User: The target is a DUF504 domain-containing protein from Bacteroidota, possibly just one domain of it, and the binder is a 91-residue minibinder.

Target sequence: MENVTNSPVLVQKEDISNLLFPAKEVLSSGDDIKIRRSDLERATKLGNAERGKIKIIFEDKEGIKKVETTIWATTEKNIILKGGVFIPIHRIHQINIY

Starting binder: QLPYYKPSPKQRRKLSPREREMYENYADIIAALLDEGRRQKDPELVREIIKVVEELARFLQQIAAEPEQVRRLNALIERYFELRERLRRLQ

Co-folded model of the target and the binder:
Amino acid sequence: MENVTNSPVLVQKEDISNLLFPAKEVLSSGDDIKIRRSDLERATKLGNAERGKIKIIFEDKEGIKKVETTIWATTEKNIILKGGVFIPIHRIHQINIY
Amino acid sequence: QLPYYKPSPKQRRKLSPREREMYENYADIIAALLDEGRRQKDPELVREIIKVVEELARFLQQIAAEPEQVRRLNALIERYFELRERLRRLQ
Repeated sequence: MENVTNSPVLVQKEDISNLLFPAKEVLSSGDDIKIRRSDLERATKLGNAERGKIKIIFEDKEGIKKVETTIWATTEKNIILKGGVFIPIHRIHQINIY
Repeated sequence: QLPYYKPSPKQRRKLSPREREMYENYADIIAALLDEGRRQKDPELVREIIKVVEELARFLQQIAAEPEQVRRLNALIERYFELRERLRRLQ
């Protein structure tokens, strides 16, 4: 049941491990999927080199959420946030690098 | 697999403050990922952590030049091998 509108709900990275992520890819465009991966890899280099924070817009079972944190890694299927928290990449809508 | 790092004499140079900070940031991330891998029970997630550690450590092997950094990197590499063995037991 979705109680969230289209506005992202701010969450803390420590709360993400309790979220449930469906298997469905949230993006419909192959080009957007490639752009998302490129953006994630660039943001990861920023986080590794300079500990920079970014805003990540993602969607769990209940709706669209946002978190502001550092990305430590981008793997084939997940990103790993500061603190060791995973978000599956197919649930990420976009990121904003400040 | 990740080999042990031994710097050549040509690679022994003083790092700039920026390079040293970047090295320490990457090394801290590797250490934290190894800690998380030890706590993680899902072998697929442990495998993903191991791949990331390999990539980050290879990058550090390209820039590690000072003895303290080499020692730290090799200690992290030993923990990486321990994590790989843990993955074998989880599968």

Where do they meet?

Model: The binder's first two helices lie against a site that includes the target's helical N48 and A49, strand residues W72, A73, N78, I80, G84 and F86, and loop residues R51 and T75. All structures and outcomes here are computed, not measured.

User: Take the start as the working design, and replace it only when a mutant does better. Does E48N help or harm binding?

Model: It harms predicted binding badly. The binder's E48, in helix 2, hydrogen-bonds to target T75 and N78, while the mutant has no reliable docked position. Asparagine may lack the reach or charge those bonds need.

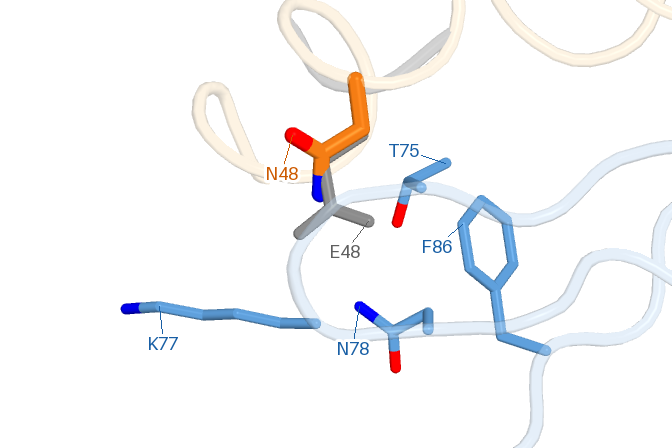
E48N is overlaid on the working design's pose near target T75 and N78, with the old side chain gray, the new one orange and target residues blue. Here and below, any dashes link polar atoms that lie close in one sampled model; the text counts only contacts that most of the models share.

User: Does N25S+Y26Q leave binding intact?

Model: Yes, predicted binding is essentially untouched. In helix 1, binder N25 hydrogen-bonds to target R51 and the A49 backbone, and Y26 rests against target N48 and A49. Both replacements only graze N48, and binder D28 loses its salt bridge to R51. The contacts don't explain why this costs so little.

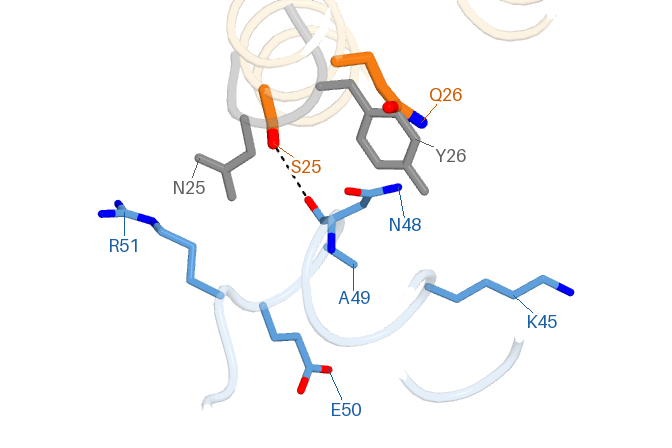
N25S+Y26Q is shown with target N48, A49 and R51.

User: What happens to binding with I29T+V52A?

Model: It likely rises sharply, and this becomes the working design. Binder T29 keeps isoleucine's packing against target N48 and W72 and adds hydrogen bonds to N48 and R51, although R51 loses its salt bridge and now bonds to binder N25 through backbone. Binder V52 packs against target A73, whereas A52 just brushes A73 and T75. The new hydroxyl, the reduced bulk or both could be responsible.

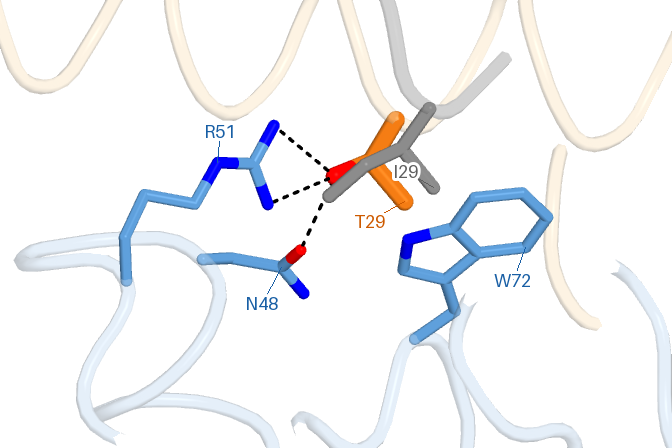
I29T is shown with target N48, R51 and W72.

User: Relative to the working design, is R12L+R18N tighter or looser?

Model: Tighter, by prediction, so both changes carry forward. Binder loop position 12 has no lasting target contact either way, and N18 in helix 1 gives up arginine's salt bridge to target E50. These contacts don't account for the gain.

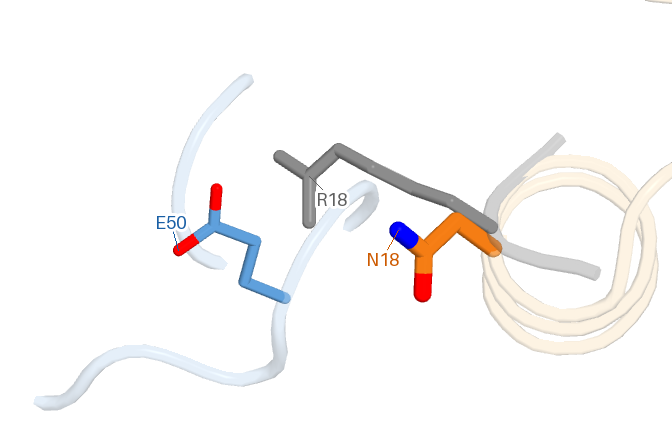
R18N is shown with target E50.

User: I only have budget for mutants that improve binding. Does E36L qualify?

Model: It qualifies: predicted binding goes up, and L36 joins the working design. In helix 1, E36 lies against target G84. Leucine keeps that contact and adds target F86, probably because a nonpolar side chain suits the aromatic ring. Binder E48 also gains a hydrogen bond to the target's K77 backbone.

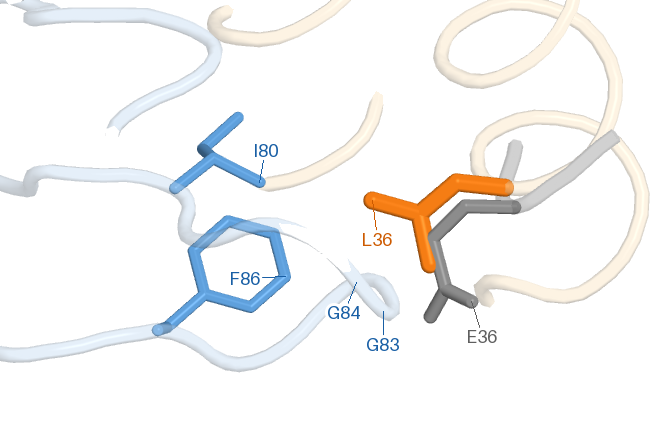
E36L is shown with target I80, G84 and F86.

User: Tell me plainly whether L56R helps or harms.

Model: Neither, really, in the prediction, so L56 stays. This helix 2 leucine skims target N48 and W72. Arginine hydrogen-bonds to N48 and the W72 backbone and packs against A73, and binder D28 regains its salt bridge. However, binder T29 loses its hold on target N48, so gains and losses may cancel.

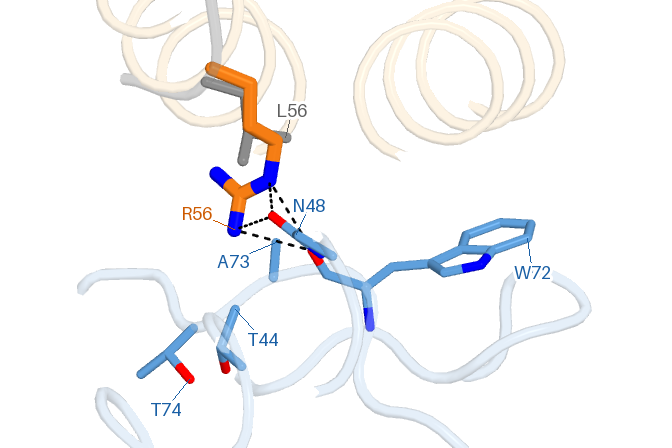
L56R is shown with target N48, W72 and A73.

User: Does A32P leave binding intact?

Model: No, it severely impairs predicted binding. Both alanine and proline sit against target W72, so the contacts offer no explanation. Proline lacks the backbone NH that a helix relies on, and may distort the binder's first helix.

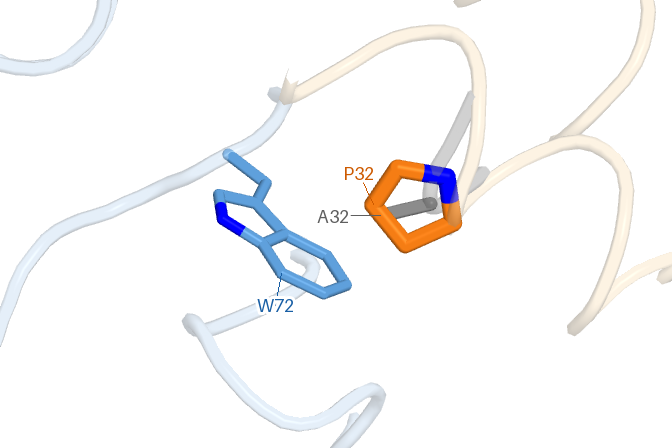
A32P is shown with target W72.

User: What happens to binding with A52I?

Model: It likely drops steeply. Binder A52 lightly touches target A73 and T75, and with isoleucine no convincing complex forms in the model. A branched side chain probably needs more room than this spot offers.

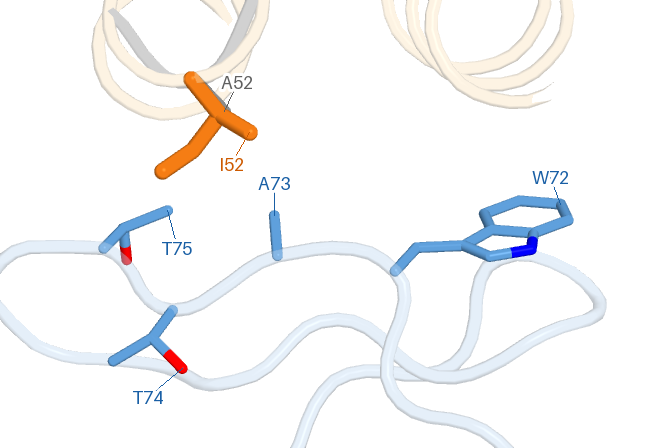
A52I is overlaid on the working design's pose near target A73, T74 and T75.

User: Is Y26N+E48N tighter or looser than the working design?

Model: Much looser, as modelled, with no dependable pose. The changes replace the binder's ring against target N48 and A49 and its glutamate bonded to target T75, K77 and N78. E48N alone is damaging in the starting design, so it may be enough here.

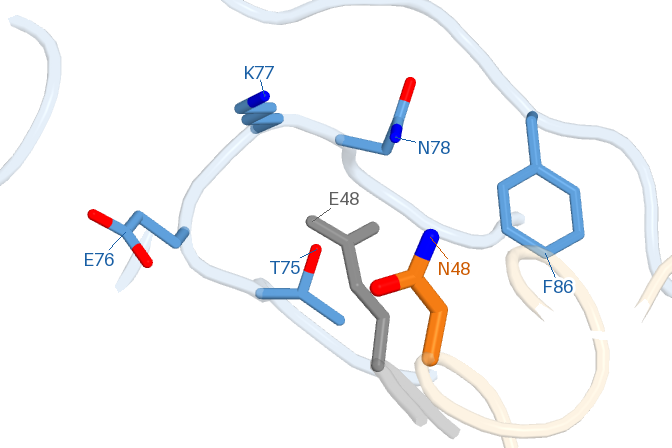
E48N is shown with target T75, K77 and N78.

User: Does Y26W+L36Y earn a place in my budget?

Model: It doesn't; expected binding falls a long way. Binder Y26 normally meets target N48 and A49, and L36 meets target G84 and F86, but the mutant's placement is uncertain. Either larger ring could crowd its patch.

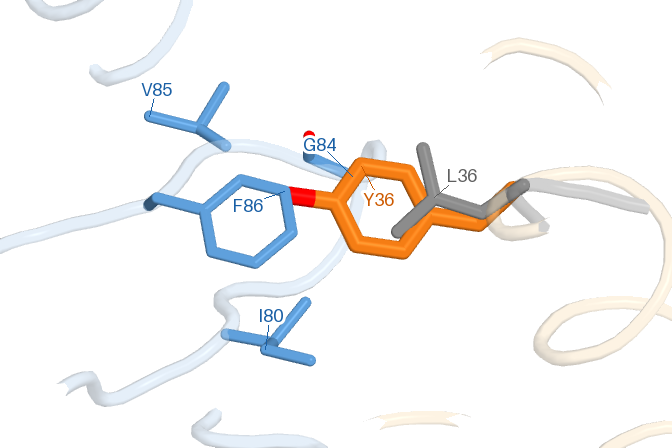
L36Y is overlaid on the working design's pose near target I80, G84 and F86.

User: Does M22L+A52Y help or harm?

Model: It harms computed binding greatly. Binder position 22 touches target A49 as either residue. Y52 goes beyond alanine's light contact, pressing on target A73 and T74 and hydrogen-bonding to N48. Meanwhile binder T29 loses target N48, and binder E48 loses the K77 backbone. Tyrosine may wedge the surfaces apart, though its effect isn't isolated.

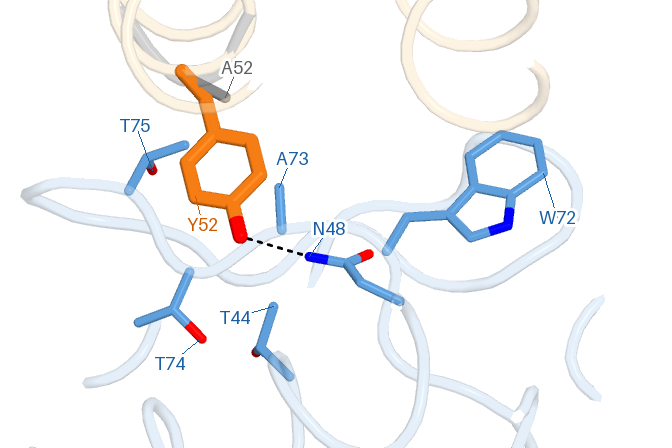
A52Y is shown with target N48, A73 and T74.

User: Does binding survive A52L?

Model: No, it is predicted to suffer heavily. Replacing the binder's alanine beside target A73 and T75 leaves no trustworthy pose. Together with isoleucine and tyrosine, this suggests that size is the problem, whatever the shape.

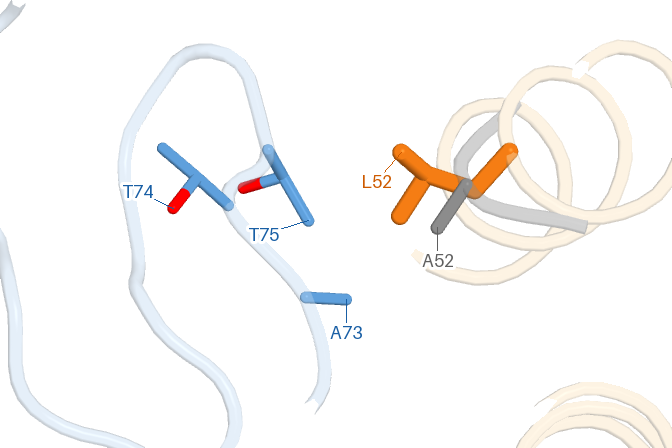
A52L is shown with target A73, T74 and T75.

User: What happens with T29D+L33M?

Model: Binding likely falls sharply. Binder T29 both packs and hydrogen-bonds among target N48, R51 and W72, and L33 leans on target I80; the mutant cannot be placed with confidence. Aspartate's charge may be costly to bury beside W72, but methionine could share the blame.

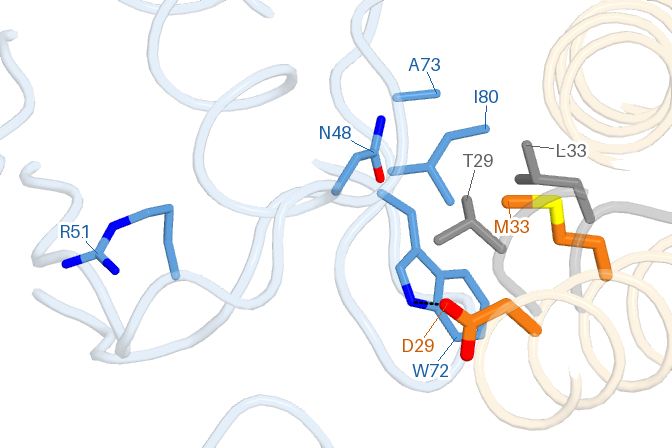
T29D+L33M is shown with target N48, R51, W72 and I80.

User: Is N25Y+E48D a tighter or a looser binder?

Model: Far looser, by prediction, and its docking is unresolved. Binder N25 ordinarily bonds to target A49 and R51, and E48 to target T75, K77 and N78. Aspartate keeps the charge but is one carbon shorter, while tyrosine adds considerable bulk. Either could disrupt those bonds.

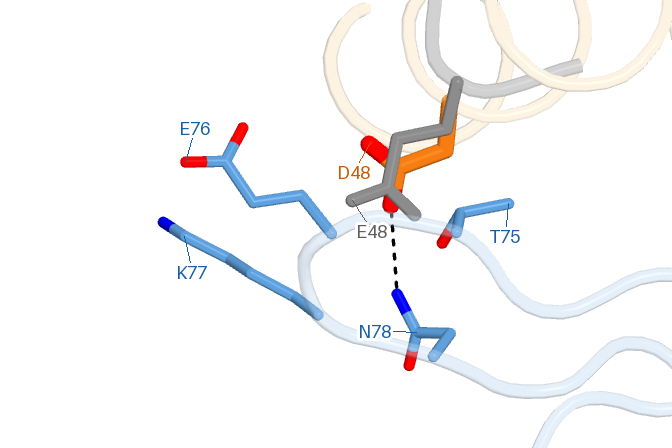
E48D is shown with target T75, K77 and N78.

User: Does M22D+Y26N qualify as an improvement?

Model: It doesn't; modelled binding is much weaker. Binder D22 still touches target A49, as methionine does, while N26 keeps tyrosine's contact with target N48 but loses A49. Two short polar side chains probably cover that alanine's methyl group poorly.

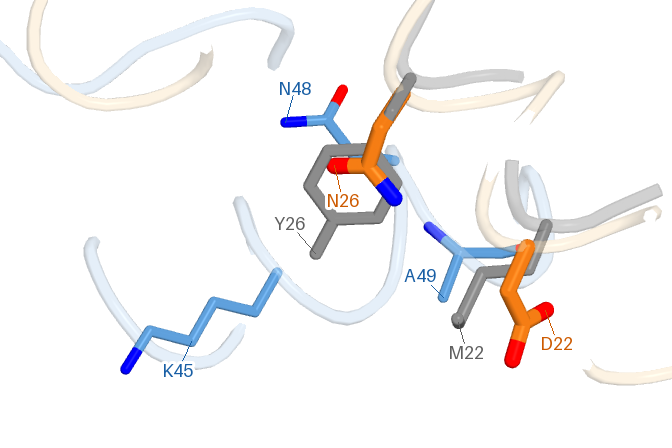
M22D+Y26N is shown with target K45, N48 and A49.

User: Is N25Q+L56S helpful or harmful?

Model: Very harmful to predicted binding. Binder Q25 bonds to the target's R51 backbone but lacks asparagine's bond to A49, and S56 loses leucine's faint contact with target N48 and W72. Binder Y26 also slips off A49, and T29 loses its bond to R51. The D28 salt bridge returns, apparently without compensating.

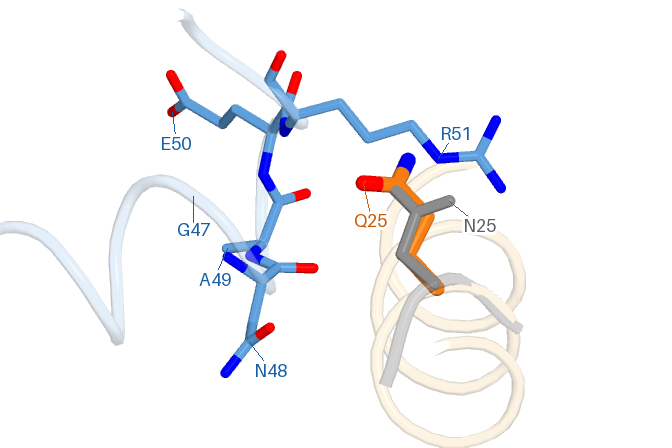
N25Q is shown with target N48, A49 and R51.

User: Does Q40E leave binding intact?

Model: Yes, computed binding is about the same, so Q40 stays. This binder loop residue only grazes target F86, and glutamate makes no persistent contact, so there seems little to lose.

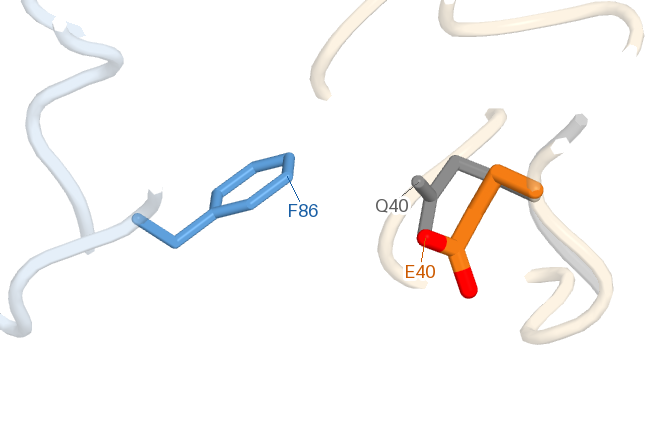
Q40E is shown with target F86.

User: What becomes of binding with Y26N+T29I?

Model: It likely goes far down. Binder I29 preserves the packing against target N48 and W72 but cannot make threonine's hydrogen bonds to N48 and R51. Binder N26 scarcely reaches N48 and loses A49. Both losses plausibly contribute.

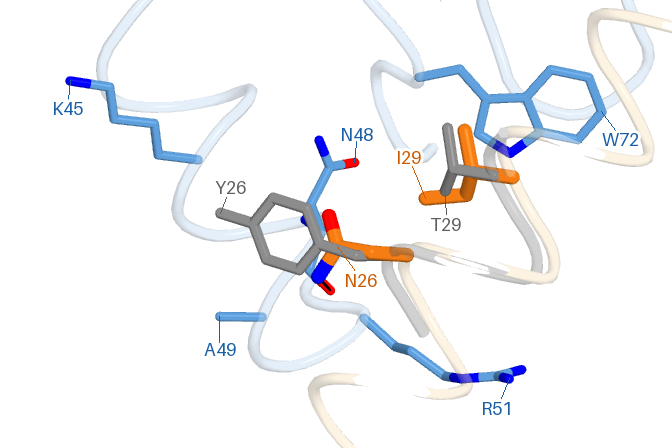
Y26N+T29I is shown with target N48, A49, R51 and W72.

User: Is E48G tighter or looser than the working design?

Model: Much looser, in the prediction. Glycine forfeits the hydrogen bonds to target T75, N78 and the K77 backbone, retaining only a trace of contact with T75. Binder I49 also comes away from target F86. Glycine's flexibility may further unsettle helix 2.

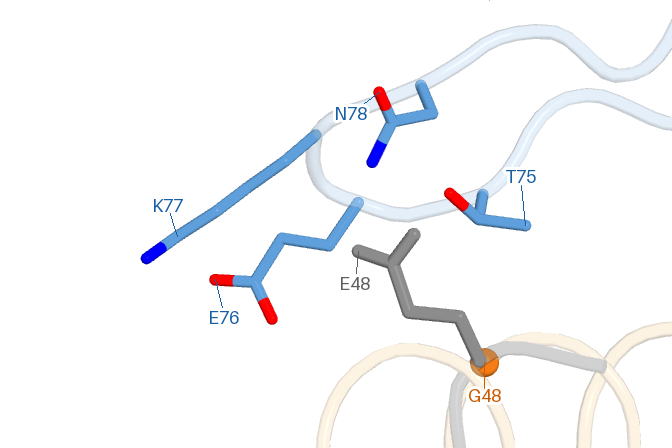
E48G is shown with target T75, K77 and N78.

User: Which design is best overall?

Model: The one carrying R12L+R18N+I29T+E36L+V52A. It is predicted to bind far better than the start, with a confidently modelled interface.

Final sequence: QLPYYKPSPKQLRKLSPNEREMYENYADTIAALLDLGRRQKDPELVREIIKAVEELARFLQQIAAEPEQVRRLNALIERYFELRERLRRLQ

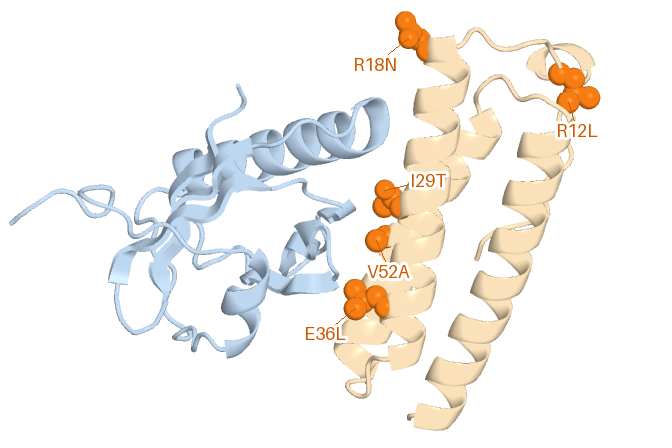
The final complex has the target in pale blue and the binder in pale orange, with side chains that differ from the start as orange spheres.

User: What does this target want from a binder?

Model: The predictions favor two hydrogen-bonding anchors with nonpolar packing around them. One is glutamate at binder position 48, reaching target T75, K77 and N78. The other is threonine at 29, bonding to target N48 and R51 while resting against W72, in combination with a small alanine at 52.

For the packing, they favor leucine over glutamate at 36, joining binder L45 and I49 around target F86, with L33 on target I80 and A32 on target W72. Binder M22, N25 and Y26 cover target A49 and its neighbors, although serine at 25 with glutamine at 26 is tolerated. L12 and N18 are favored as a pair, for unclear reasons.

The predictions argue against bulk at 52, proline at 32 and shorter side chains at 48. Extra contacts, such as those of arginine at 56 or tyrosine at 52, bring no predicted gain where they come at the expense of the binder's hold through T29.